Scientist: How does a binder cover a water-exposed β-sheet whose small hydrophobic patch is ringed by charged side chains and polar loops? That is the problem posed by this site on the PH domain of opy1, from Schizosaccharomyces pombe.

The target sequence is: KVLMQGTIHWLHGNLHRWSKCWAVVRGYGMTIYNTNREYKPVKVIPIADIQDVAEINVPESSHKYFFTVITQNKPIEFRVDNEDSLILWVAALKTSID

The starting minibinder, 81 residues long, is: MRVYVHVARVPGDEKYNRVHAVVYVARDGVVKRAALEIKIPKKGITDEELARKVRRYVEEAIERLERGEAENLDIRVVEEE

Structure prediction before any mutation:
């Protein structure tokens, strides 16, 4: 069952660039795709690897809604367009962890 | 200028205290960020000493972002025994 999905931005580590992606959260974790066709995952984050989800709201910036998935490895950083979206993504991830 | 920090311990390592931190610095509508992966040996290290070391690494990251050295930093810290 899909808990949350949509087009968001993620910080592509090697490029240090915010790239659009199609992300899907399910009970077994989070998957990142290039497009909503869900052809081949660019990144798979199994639920067992997710240690915490950090919500970072920076009111001083026009692109101010970030969440970070804390994993056993490098933190994975995401950006969304508004506060409502931020709340929904964080809630979905926290639901999966539970 | 505002600074936003999230610090999380990463469990499951027998030899190292593993700590991840994410730092966002906002000034004049510009947001800069740093992600830190910190590994500090458990041997001989108290929780208080660990916290002090992590704080120092976070403060150094903040200073680097403030100087305008970079808008995006990925920092890996590995201390030896």
């Amino acid at each position: 069952k899909v808990l949350m999905q949509g087009t968001i931005h993620w910080l592509h580590g090697n490029l240090h660039r915010w790239s659009k992606c199609w992300a899907v959260v399910r009970g077994y974790g989070m998957t990142i795709y290039n497009t909503n066709r869900e052809y081949k995952p660019v990144k798979v984050i199994p639920i067992a690897d997710i240690q915490d989800v950090a919500e970072i709201n920076v009111p001083e910036s026009s692109h101010k809604y970030f969440f970070t998935v804390i994993t056993q490895n490098k933190p994975i950083e995401f950006r969304v367009d508004n506060e409502d979206s931020l709340i929904l993504w964080v809630a979905a991830l926290k639901t999966s962890i539970d | 200028m505002r600074v936003y920090v999230h610090v999380a311990r990463v469990p499951g390592d027998e030899k190292y205290n593993r700590v991840h931190a994410v730092v966002y610095v906002a000034r004049d509508g510009v947001v800069k960020r740093a992600a830190l992966e910190i590994k500090i040996p458990k041997k001989g290290i108290t929780d208080e000493e660990l916290a002090r070391k992590v704080r120092r690494y976070v403060e150094e990251a903040i200073e680097r972002l403030e100087r305008g050295e970079a808008e995006n930093l990925d920092i890996r810290v590995v201390e030896e025994e």

Colleague: It lays its own sheet across the site. Binder Tyr4, Val22 and Tyr24 cover target Ile56, Val58, Phe66 and Pro75, while polar groups reach the target's acidic Asp52, Glu60 and Glu77. Every structure and effect here comes from a computer prediction, with nothing measured in a lab.

Scientist: With the starting design as the incumbent, what does Y4V+G29H do?

Colleague: Computed binding drops sharply. Binder Tyr4, on strand 1, lies against target Ile56 and Val58 and hydrogen-bonds to Glu60, while the binder's loop residue Gly29 grazes target Glu60 and Ser61. Valine lacks tyrosine's reach and hydroxyl, and histidine may crowd the loop, but the mutant has no reliable placement to confirm either idea.

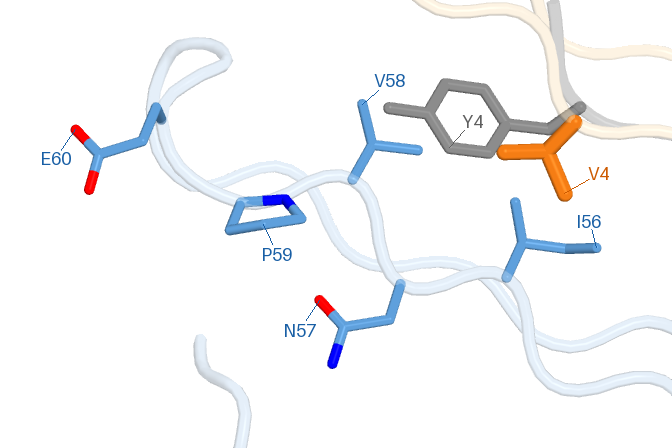
Y4V near target Ile56, Val58 and Glu60, with the old side chain gray, the new one orange and target residues blue. These views use one predicted model apiece and draw its polar contacts as dashes; the text follows the consensus of the predictions, so the two can differ.

Scientist: What about E37Y+N72E?

Colleague: Predicted binding is weaker. Binder Glu37, on strand 3, rests on target Lys74 and Pro75, and binder Asn72, on strand 4, meets target His16. The new contacts are uncertain, so neither substitution can be singled out.

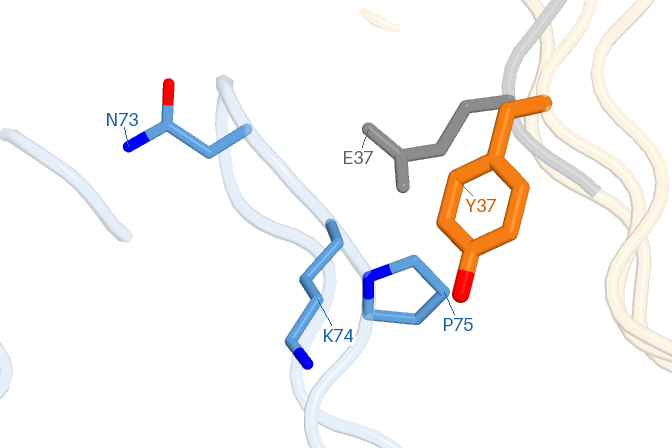
E37Y beside target Asn73, Lys74 and Pro75.

Scientist: And R2D+A35E?

Colleague: The calculation strongly disfavors it. Binder Arg2, on strand 1, forms a salt bridge with target Glu60, and binder Ala35, on strand 3, brushes target Glu77. No dependable arrangement emerges, but each substitution puts an acid near an acid, suggesting repulsion.

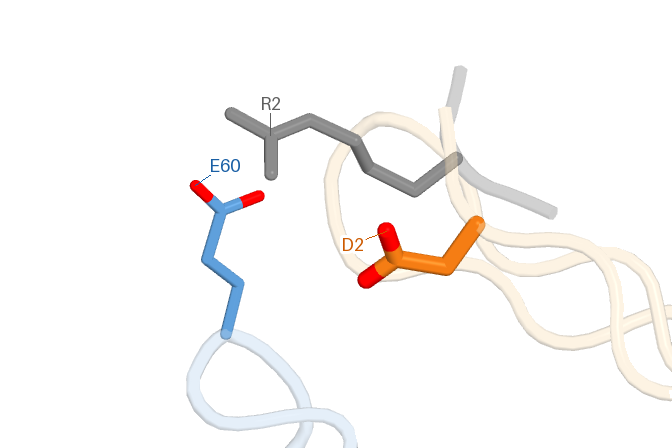
R2D with target Glu60.

Scientist: How does V31G+D74L fare?

Colleague: The predicted effect is strongly negative. Binder Asp74, on strand 4, hydrogen-bonds to target His16 and pairs with target Lys74; leucine can do neither. Binder Val31 only skims the target, though glycine there could loosen strand 3. Where the mutant sits is unresolved.

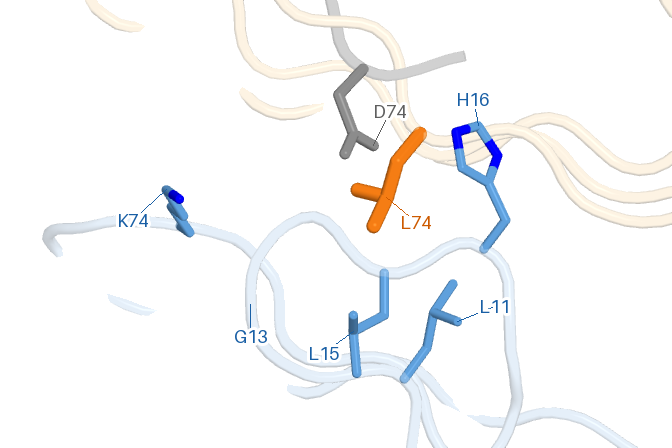
D74L near target Leu11, His16 and Lys74.

Scientist: What happens with H20R+G29L?

Colleague: Predicted binding is much weaker. Binder His20, on strand 2, hydrogen-bonds to the backbone of target Thr71 and Asn73. Arginine may be too long for that geometry, and leucine may strain the binder's loop, though there is no trustworthy complex to inspect.

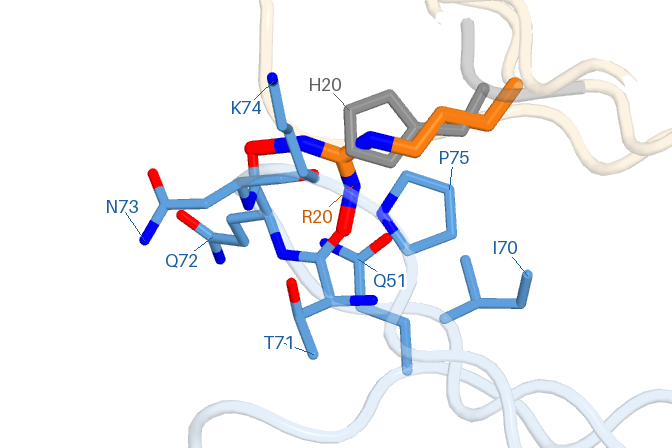
H20R among target Thr71, Asn73 and Pro75.

Scientist: And with R2N+E37Q?

Colleague: Computed binding goes up greatly, and this mutant becomes the incumbent. Binder Asn2 replaces the salt bridge to target Glu60 with a hydrogen bond. Binder Gln37 keeps glutamate's length and still rests on target Lys74 and Pro75, and binder Ala8 gains contact with target Asp52. These modest shifts don't explain so large a gain.

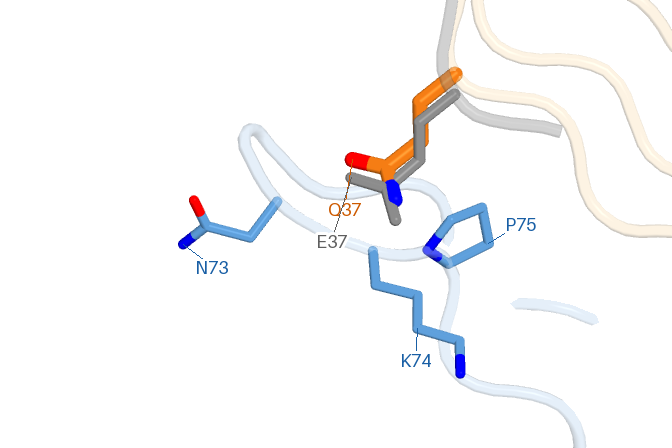
E37Q alongside target Asn73, Lys74 and Pro75.

Scientist: From there, what does N2R+H20W do?

Colleague: The predicted effect is positive, so both substitutions carry forward. The binder's restored Arg2 lies against target Glu60. Binder Trp20 retains contact with target Ile70 and Pro75 and both backbone hydrogen bonds, although binder Pro11 and Arg18 lose contacts. Tryptophan may help by offering a ring NH, like histidine, with more hydrophobic surface, but its share isn't isolated.

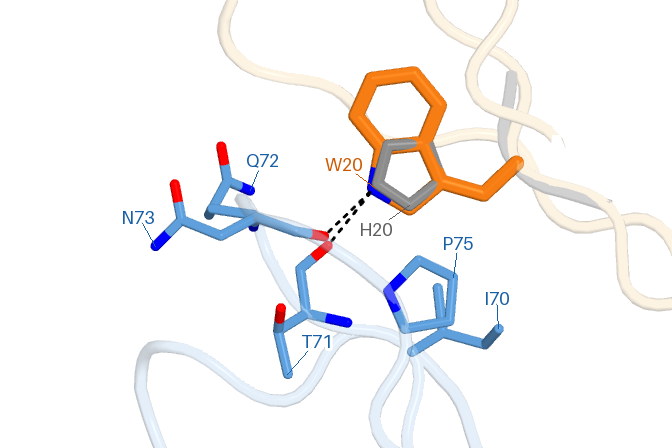
H20W with target Ile70, Thr71, Asn73 and Pro75.

Scientist: What about D28V+Q37R?

Colleague: Computed binding falls steeply. The binder's loop residue Asp28 has no lasting target contact, whereas binder Gln37 lies against target Lys74, which might repel arginine. The mutant cannot be placed with confidence.

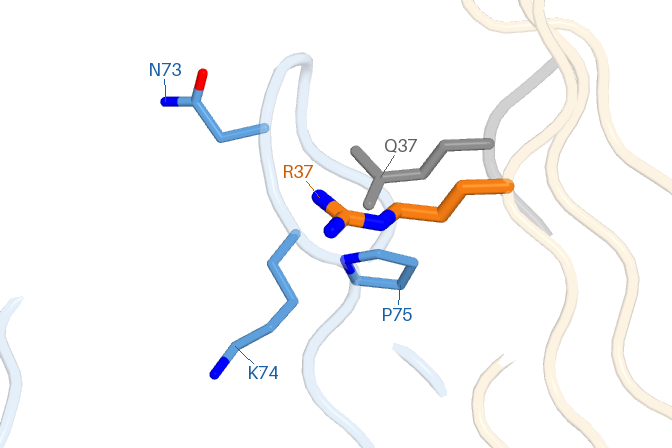
Q37R near target Asn73, Lys74 and Pro75.

Scientist: And V31Q+Q37N?

Colleague: It is heavily disfavored by the calculation. Binder Val31 sits against target Phe66 in the incumbent, a hydrophobic contact that may suit glutamine poorly. Asparagine at binder position 37 keeps the amide but may fall short of target Lys74 and Pro75. The new contacts remain undetermined.

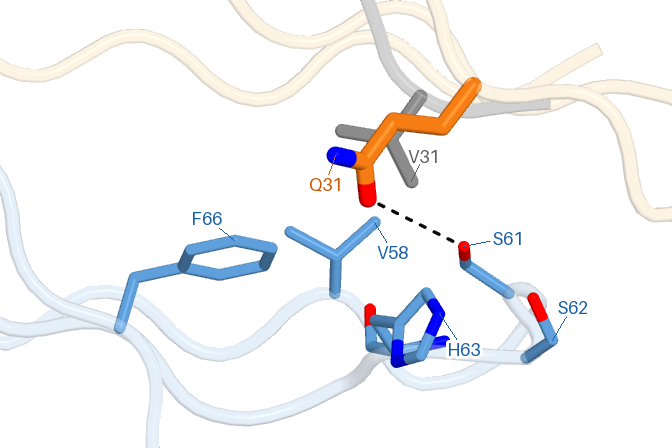
V31Q beside target Val58, Ser61 and Phe66.

Scientist: How does A8I+D74R compare?

Colleague: Predicted binding is far weaker. Binder Ala8, on strand 1, fits against target Asp52 and Ile70, where isoleucine may be too bulky. Replacing binder Asp74 with arginine reverses the charge facing target Lys74. Either could matter, and no convincing binding mode appears.

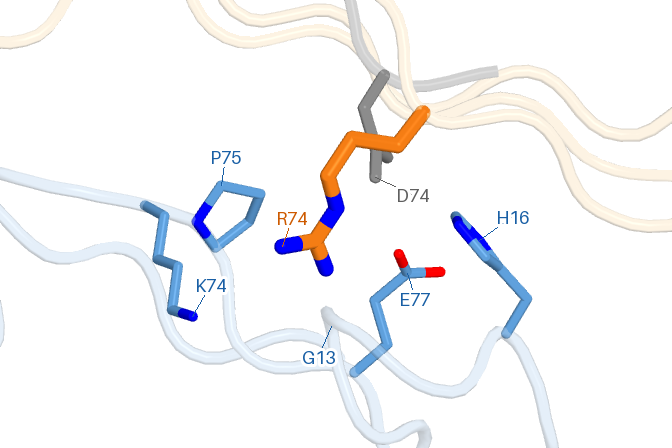
D74R with target His16, Lys74 and Glu77.

Scientist: What comes of K39E+N72Y?

Colleague: A large negative effect is predicted. Binder Tyr72 keeps the contact with target His16, adds target Leu11 and hydrogen-bonds to target Trp18. Binder position 39, on strand 3, has no steady partner before or after. Elsewhere, contacts form with target Gln51 and Ile70, but hydrogen bonds to target Gln72 disappear, as does binder Val31's contact with target Phe66. Those losses, or the charge reversal, may outweigh the additions.

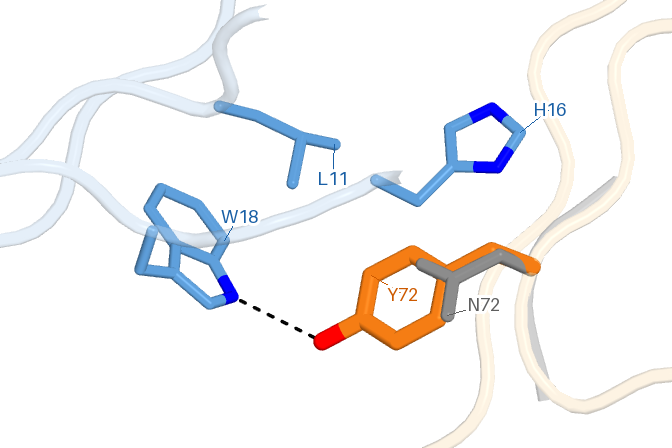
N72Y among target Leu11, His16 and Trp18.

Scientist: And V7T+V30E?

Colleague: Predicted binding is stronger, making this the incumbent. Binder position 7, on strand 1, has no persistent target contact as valine or threonine. On strand 3, binder Val30 has none either, and Glu30 merely grazes target Ser61. The contacts leave this gain unexplained.

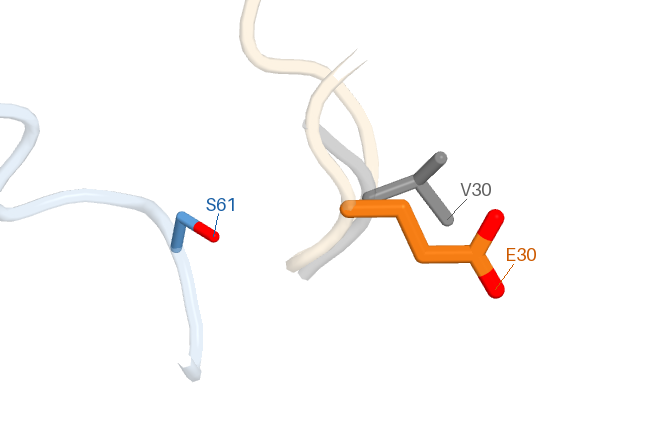
V30E near target Ser61.

Scientist: What does K32S+Q37S do?

Colleague: Computed binding goes down a long way. Binder Ser37 loses glutamine's hold on target Lys74 and Pro75, plausibly because it is too short. Binder position 32, also on strand 3, has no stable partner either way. Binder Trp20 and Arg18 gain contacts, but Val22 parts from target Thr68 and Val31 from target Phe66.

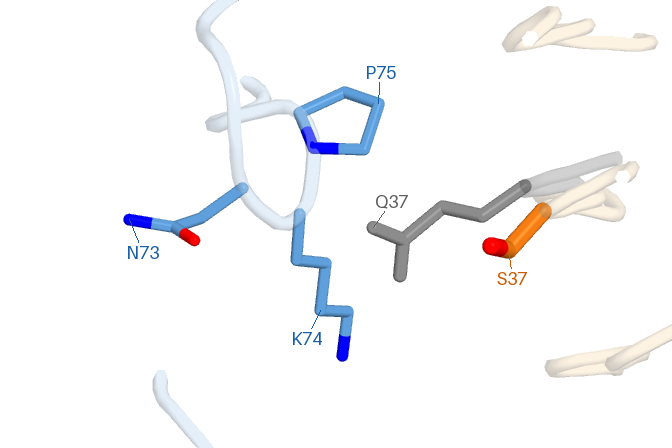
Q37S beside target Asn73, Lys74 and Pro75.

Scientist: How about W20Y+V31L?

Colleague: The calculation disfavors it by a wide margin. Binder Tyr20 touches target Thr68, Ile70 and Pro75 but lacks tryptophan's hydrogen bonds to the target backbone. Binder Leu31 keeps target Phe66 and leans more on Val58 and Ser61, while binder His6 loses its bond to target Asp52. Packing alone may not replace those hydrogen bonds.

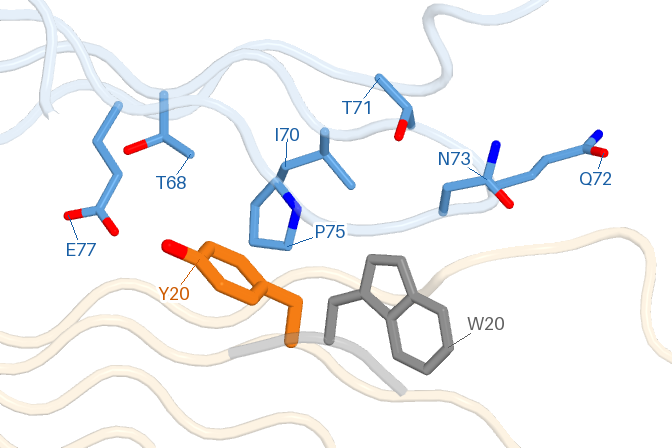
W20Y with target Thr68, Ile70, Thr71, Asn73 and Pro75.

Scientist: And H6R+Q37Y?

Colleague: Predicted binding weakens greatly. On strand 1, binder Arg6 trades histidine's hydrogen bond to target Asp52 for one to the backbone of target Glu55. Binder Tyr37 no longer holds target Lys74 and Pro75, and binder Trp20, Val22 and Val31 each lose a contact, suggesting that the sheet sits differently.

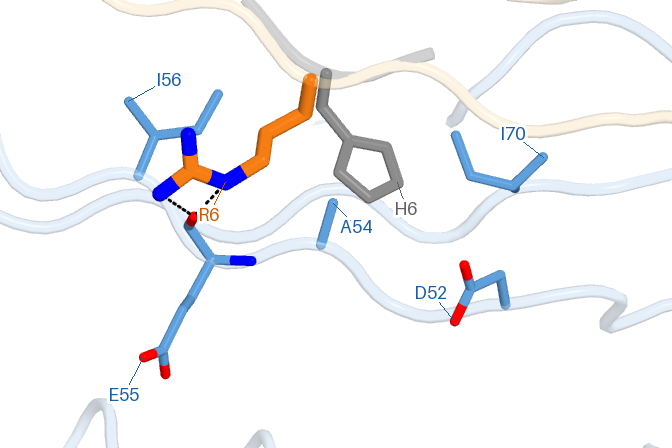
H6R near target Asp52, Ala54, Glu55 and Ile56.

Scientist: What about A26K+D74H?

Colleague: The predicted effect is large and negative. Binder Ala26, on strand 2, lightly touches target Val58 and Glu60, where lysine may not fit. Histidine at binder position 74 removes the negative charge paired with target Lys74. The mutant's position is too uncertain to say more.

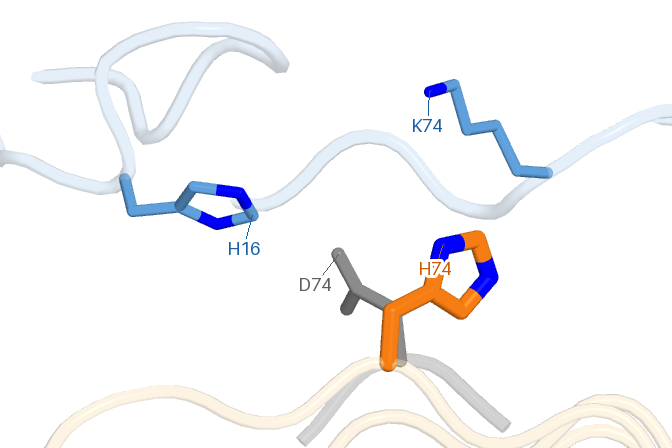
D74H with target His16 and Lys74.

Scientist: Which design comes out best overall?

Colleague: The one carrying V7T+H20W+V30E+E37Q, whose predicted binding is much stronger than the start's, with a confidently modelled interface.

Its sequence is: MRVYVHTARVPGDEKYNRVWAVVYVARDGEVKRAALQIKIPKKGITDEELARKVRRYVEEAIERLERGEAENLDIRVVEEE

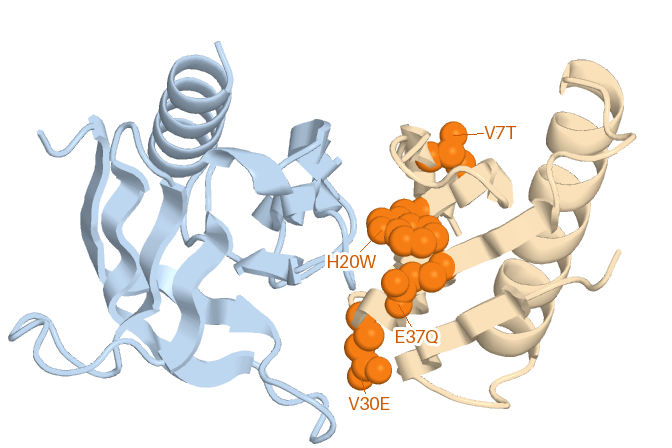
The whole final complex, with the target pale blue, the binder pale orange and side chains that differ from the start as orange spheres.

Scientist: So what does this target want from a binder?

Colleague: The predictions favor a hydrophobic center held by well-placed polar groups. Binder Tyr4 and Tyr24 cover the patch around target Ile56 while hydrogen-bonding to target Glu60 and Glu77, and compact valines at binder positions 22 and 31 complete the cover. Binder position 20 appears to want a ring with an NH for the target backbone, with tryptophan in the best design.

Around the rim, they favor binder His6 at target Asp52, binder Gln37 on target Lys74 and Pro75, and binder Asp74 at target His16 and Lys74. Binder Arg2 and Arg33 pair with target Glu60 and Glu77, though asparagine also serves at position 2.

They disfavor mutants with acids at binder positions 2 and 35, bulk in place of Gly29, or replacements for Val31, Gln37 or Asp74. Because every substitution comes paired with another, these preferences are inferences, but added contacts repeatedly fail to raise computed binding when existing ones are lost.